Substitutions in a nanobody directed at cytochrome B

A helical lysine stands at the centre of this site on cytochrome B from Acinetobacter populi, and the starting binder, a nanobody, surrounds it with backbone and side chains. Every structure and outcome here is computed, and none has been measured in a laboratory.

Target sequence: MMKKAFFTGIMVFNALMISNLSMAADLGEDMSILAKNYQAFNTAATTTDALQALAQMHTASLDAKQSTPMKLMDLPEDDPQIKAYQNAMDRLTTEIDEITDLVKAGKLEDAKQQGKVIEQMKSENHKLFK

Starting nanobody: QVQLQESGGGLVQAGGSLRLSCAASGRTFGIYLMAWFRQTPGKEREFVAAIRLSTGSTLYADSVKGRLTISRGNAKNTVSLQMNVLKPDDTAVYYCAADSDYFRPGYQYWGQGTQVTVSS

Computed backbone of the complex, before any changes:
């Protein structure tokens, strides 16, 4: 019951090293953050809102790379399936970066169009690792 | 404490070429994206081109595609803008910009600008 924990004070750093600190770097939480912020990005009307959503997605994708999907938990660290998962998270992070660069260039609508690739990546990763 | 220094501006006839350069100095750790913007008097500054330094991936404004090329320079945190087939509409002050704050809109660092004038 750690909530009462203290974690709210840490939000001051708001680098949002994982809004709840990664003592339990739960892949499910990272995926929830990605999904929520993908929707926020798609509905963002301003560059500021789009970048805020993309920042959350970026952080969650990096944290997800450090996690191990439940399906793969009994595998050794050097197993090809673990590596494939990590590579999939790298591709996701790269796509988030490309979309962010479009937003920084003032190309918000192009960014939303390119962001549709993230939906395909989420579906594909869900099939492979859930 | 990042300083951006542009160079290479000047006067050129329409159809001509010019190459701008920008170097970042100071506390440049974390700069991930560098860009060129341009501004004519009375108008808002407009995006021209950007390059992500780690990958070399580039973006361009539609009005300059095929004529202007951004590239990474030889020195770290240096970019150039090759400007070909210049038109009078390209006349502007060209600003170098660099960003190190992924989570905030806009670019954190700006140069003083270099004038490009394209005569008819």

Numbering runs sequentially along each chain, without an antibody scheme. The lysine, target Lys104, forms a salt bridge with binder Asp99 and hydrogen bonds with the backbone of binder Asp101, Arg104 and Gly106. These residues lie in CDR3, the third of the nanobody's recognition loops. Each trial alters the incumbent, the best design so far, and is compared with it.

Trial 1. The substitution is proline 105 to alanine in the binder's CDR3, where the proline rests against target Leu51. Computed binding is about level, and the starting design remains the incumbent. Alanine only grazes target Thr47, Thr48, Leu51 and Lys104, which suggests that neither the proline ring's packing nor its rigidity is essential.

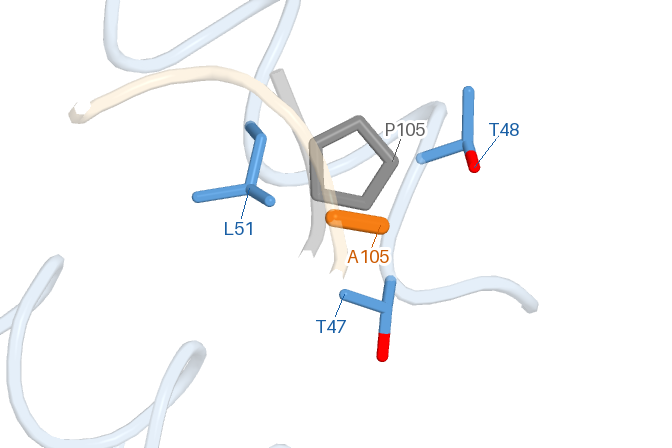
Binder proline 105 to alanine, with the old side chain gray, the new one orange, and target Thr47, Thr48 and Leu51 blue. These views use one predicted model apiece and draw its polar contacts as dashes; the text counts only contacts that most of the models share.

Trial 2. Binder arginine 104, whose backbone hydrogen-bonds to target Lys104, is changed to asparagine. The prediction hardly separates the two designs, so arginine stays. Asparagine makes the same bond, probably because a main-chain contact asks little of the side chain.

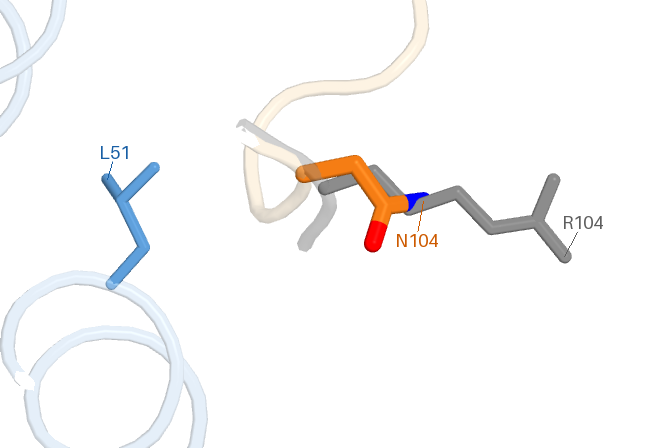
Binder arginine 104 to asparagine, beside target Leu51.

Trial 3. In CDR1, binder leucine 33 lies against target Lys104 and is changed to tyrosine. The variant comes out far behind in the prediction and is set aside. It has no reliable placement on the target, so its contacts are unknown. The larger, more polar ring may not fit beside the lysine.

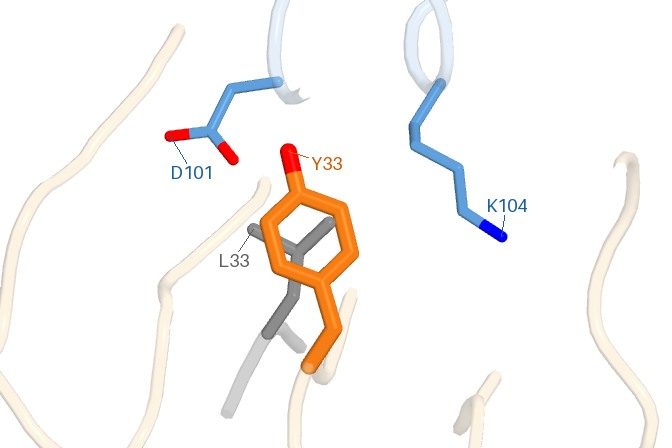
Binder leucine 33 to tyrosine, with target Asp101 and Lys104.

Trial 4. Changing tyrosine 102 to phenylalanine removes a hydroxyl from the binder's CDR3. The tyrosine packs against target His58, Asp97 and Thr100 and hydrogen-bonds to Asp97 and Thr100. Computed binding goes down sharply, and the incumbent stands. No dependable model of the complex emerges, but a plausible inference is that a ring among these polar residues needs a hydroxyl to satisfy them.

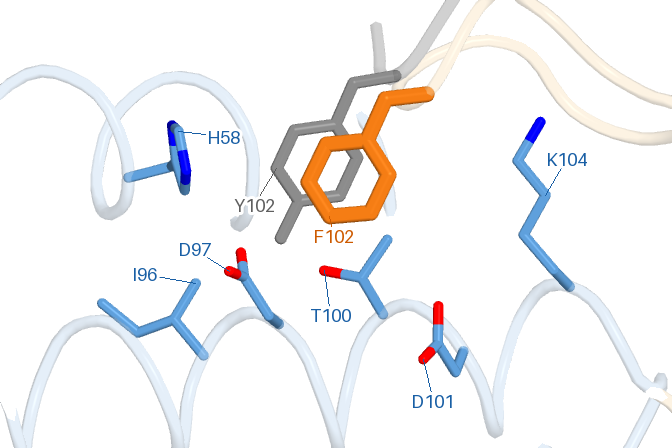
Binder tyrosine 102 to phenylalanine, among target residues including His58, Asp97 and Thr100.

Trial 5. Binder tyrosine 32, a CDR1 residue hydrogen-bonded to target Lys104, becomes tryptophan. The designs are roughly even in the prediction, and tyrosine is retained. Tryptophan packs against the lysine instead, while binder Tyr102 gains a hydrogen bond to the backbone of target Asp97 and binder Pro105 reaches target Thr47. These contacts may offset the lost bond, or that bond may matter little.

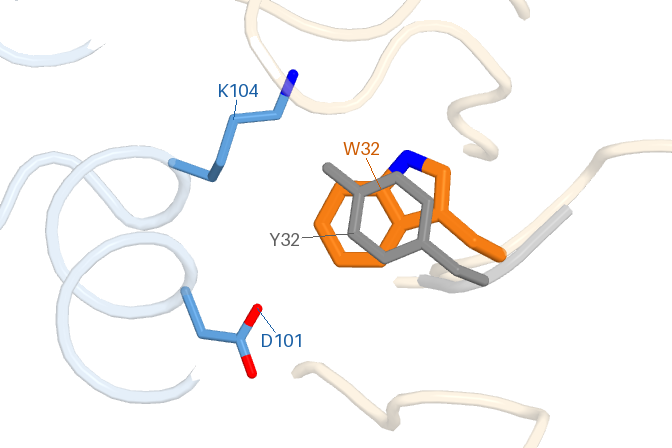
Binder tyrosine 32 to tryptophan, near target Asp101 and Lys104.

Trial 6. The substitution is leucine 33 to arginine, where the binder's CDR1 leans on target Lys104. Computed binding falls steeply, so leucine remains. The variant cannot be placed with confidence. A long, positive side chain could both crowd the lysine and repel it.

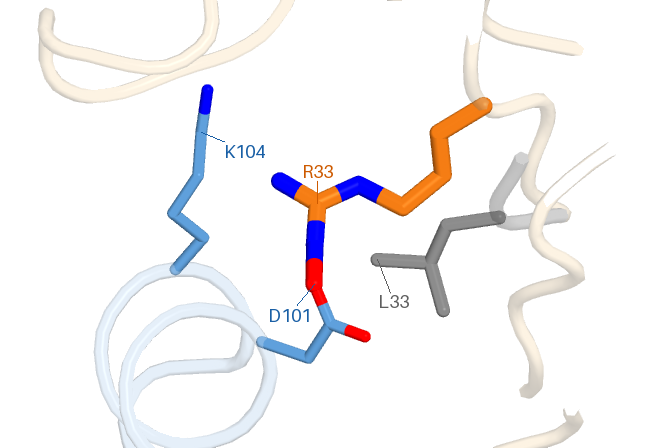
Binder leucine 33 to arginine, with target Asp101 and Lys104.

Trial 7. Binder proline 105, in contact with target Leu51, is changed to arginine. This design finishes far behind in the prediction and is dropped. Its position on the target is uncertain. Since alanine is tolerated here, the bulk or charge of arginine is a likelier cause than the loss of proline.

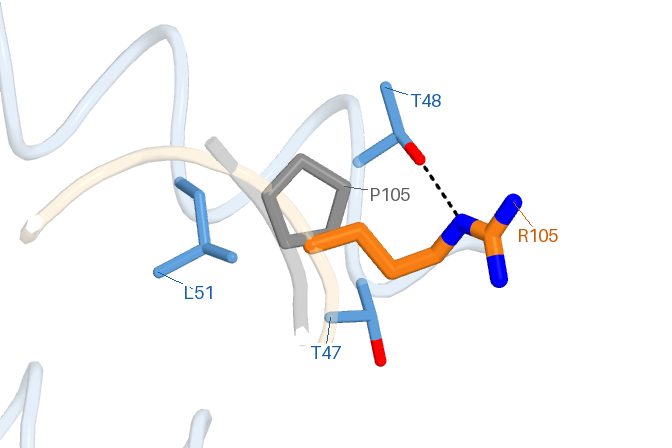
Binder proline 105 to arginine, beside target Thr47, Thr48 and Leu51.

Trial 8. In CDR2, binder arginine 52 is changed to glycine. The arginine forms salt bridges with target Asp97 and Asp101, and also packs against Asp97 and hydrogen-bonds to its backbone. There is a large drop in computed binding, and arginine is kept. No trustworthy arrangement is found for the variant. Glycine presumably leaves the acidic patch without its positive partner, and may also loosen the loop.

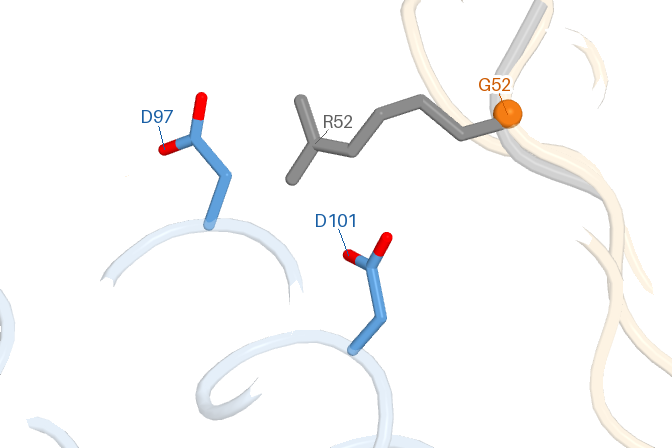
Binder arginine 52 to glycine, with the variant laid onto the earlier design's pose beside target Asp97 and Asp101.

Trial 9. Binder aspartate 99, the salt-bridge partner of target Lys104, is changed to asparagine. The variant comes out behind in the prediction and is not adopted. Its modelled placement is too doubtful to interpret. Asparagine has nearly the shape of aspartate without the charge, so the result points to the charge as the useful feature.

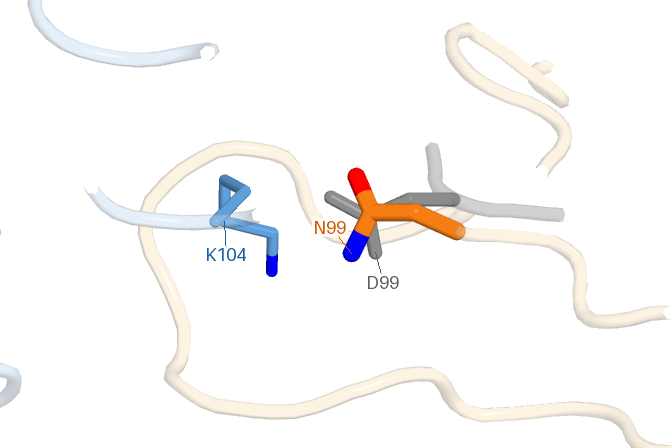
Binder aspartate 99 to asparagine, with target Lys104.

Trial 10. The substitution leucine 59 to valine shortens a side chain in the binder's CDR2 that touches target Asp101 and Leu102. Computed binding goes up by a wide margin, and the variant becomes the incumbent. Valine keeps those contacts and adds target Ala105 and Lys107, where the helix gives way to a loop. Elsewhere, binder Tyr102 stops packing against target Asp97 and Thr100. The compact valine, branched close to the backbone, may let this face of the nanobody settle more closely on the end of the helix.

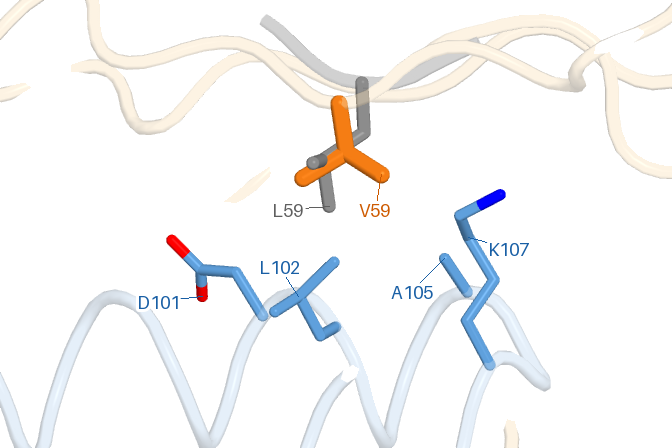
Binder leucine 59 to valine, with target Asp101, Leu102, Ala105 and Lys107.

Trial 11. With Val59 in place, binder phenylalanine 103, a CDR3 residue resting on target Ala55, is changed to valine. The new design comes out ahead in the prediction and takes over as incumbent. Valine merely brushes target Thr48, Leu51, Gln52 and Ala55, so added contact does not explain the gain. Removing a bulky ring may allow the loop to sit more comfortably.

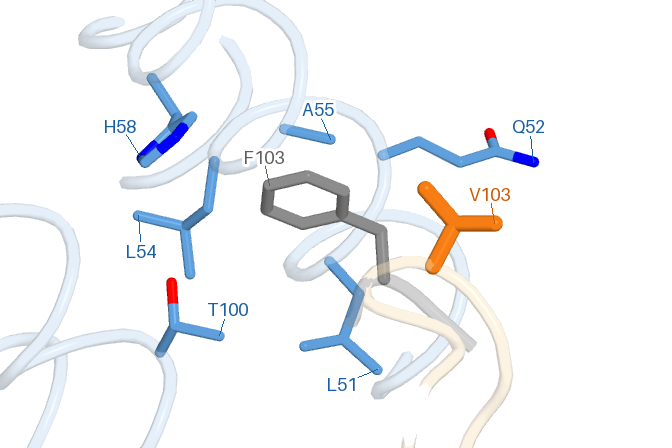
Binder phenylalanine 103 to valine, near target residues including Leu51, Gln52 and Ala55.

Trial 12. Changing aspartate 99 to glycine removes the binder side chain that pairs with target Lys104. The prediction puts the variant far behind, and aspartate stays. Glycine holds no consistent contact with the target. As with asparagine, the missing charge is the likely cause, and extra flexibility in CDR3 may add to the cost.

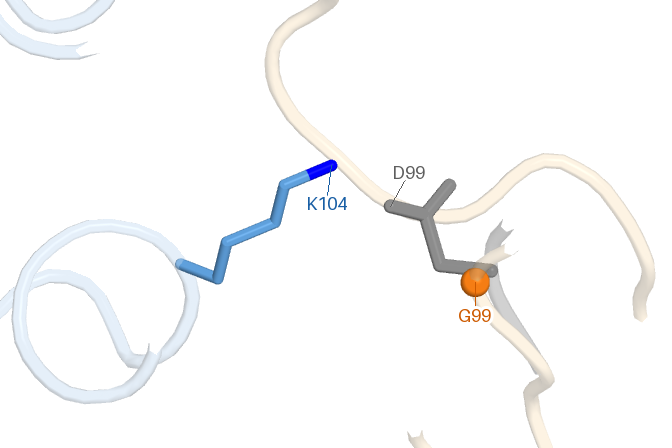
Binder aspartate 99 to glycine, with target Lys104.

Trial 13. The binder's own aspartate 101, which hydrogen-bonds through its backbone to target Lys104, is changed to lysine. Computed binding goes down, leaving the incumbent in place. The backbone bond survives, and binder Tyr102 even gains packing against target Ala55 and hydrogen bonds to target Asp97 and Thr100. The contacts therefore do not account for the loss. One possibility is that reversing the charge makes the loop less hospitable to the target lysine.

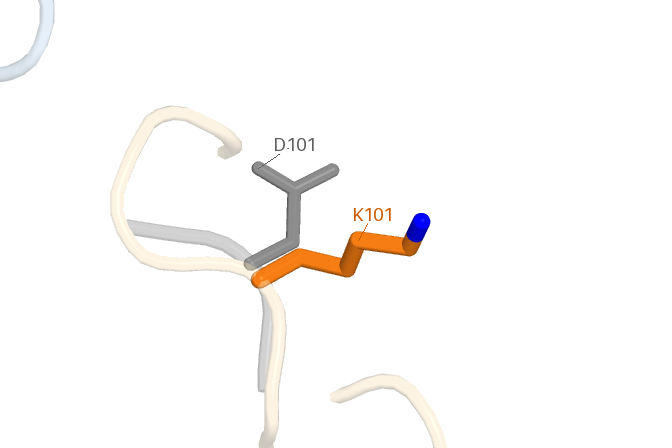
Binder aspartate 101 to lysine, with no target residue close enough to be drawn.

Trial 14. Binder leucine 33, which in the incumbent lies against target Asp101 and Lys104, is changed to histidine. Computed binding drops heavily, and leucine is retained. Histidine packs against target Asp101 and hydrogen-bonds to it, but loses contact with the lysine. Binder Tyr107 also loses its packing on that lysine, although binder Tyr32 gains a hydrogen bond to it. Taken with tyrosine and arginine, the result suggests that position 33 needs a modest aliphatic side chain against the lysine, for which new polar bonds are poor compensation.

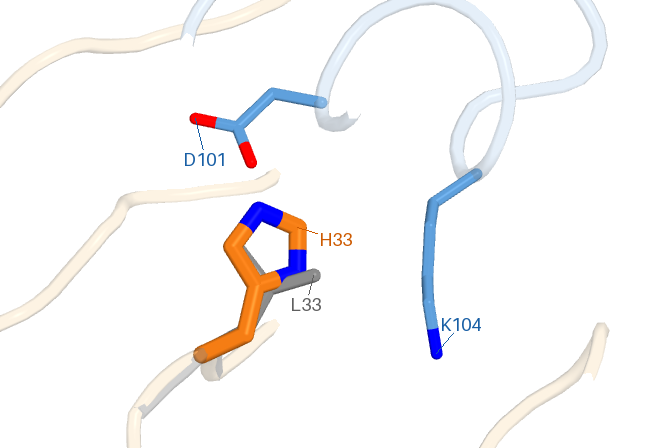
Binder leucine 33 to histidine, with the old binder laid onto the new pose beside target Asp101 and Lys104.

Trial 15. The substitution is tyrosine 102 to threonine in the binder's CDR3, where the incumbent's tyrosine packs only against target His58. The variant moves ahead in the prediction and becomes the incumbent. Threonine makes just glancing contact with target Leu51, Thr100 and Lys104, so no new bond explains the gain. Phenylalanine was tried here when the tyrosine was more fully engaged. With that role reduced, a small polar residue may be easier to accommodate, whereas a bare ring keeps the bulk and gives up the polarity.

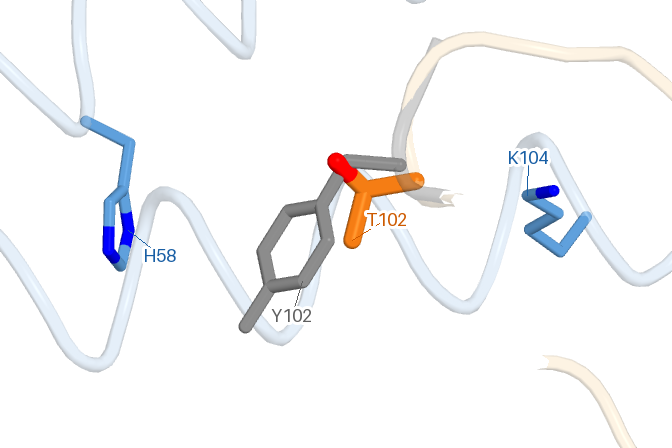
Binder tyrosine 102 to threonine, with target His58 and Lys104.

The best design overall carries leucine 59 to valine, phenylalanine 103 to valine and tyrosine 102 to threonine. It comes out far ahead of the starting nanobody in the prediction, and its interface is modelled with confidence.

Final nanobody: QVQLQESGGGLVQAGGSLRLSCAASGRTFGIYLMAWFRQTPGKEREFVAAIRLSTGSTVYADSVKGRLTISRGNAKNTVSLQMNVLKPDDTAVYYCAADSDTVRPGYQYWGQGTQVTVSS

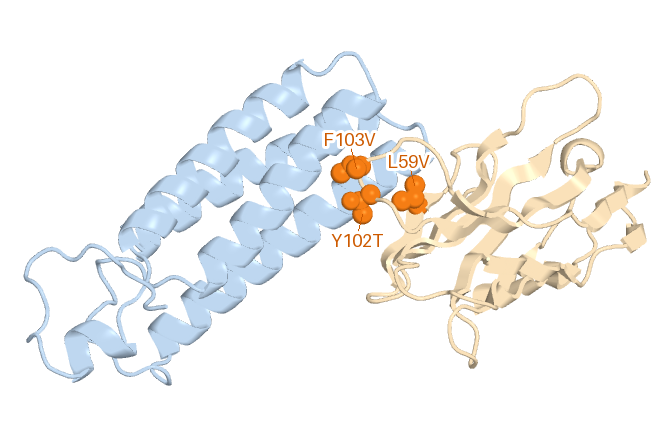
The whole final complex, with the target pale blue, the binder pale orange and the side chains that differ from the start as orange spheres.

The predictions favor a binder built around target Lys104. It offers a negative charge at position 99, nonpolar packing from Leu33 and Tyr107, and backbone hydrogen bonds from positions 101, 104 and 106. Alongside these, binder Arg52 supplies the positive partner for target Asp97 and Asp101, and a compact hydrophobic valine at binder position 59 fits the end of the target helix. In the framework, binder Phe47 meets target Ala105, while binder Asp62 and the backbone of Tyr60 engage target Lys107, though no trial tests these residues.

The predictions also favor smaller side chains at binder positions 102 and 103, threonine and valine respectively, at least once Val59 is present. They tolerate tryptophan at 32, asparagine at 104 and alanine at 105 without rewarding them. The binder changes they disfavor are removing the charge at 52 or 99, reversing it at 101, placing an aromatic or charged residue at 33, putting arginine at 105, and keeping the ring at 102 without its hydroxyl.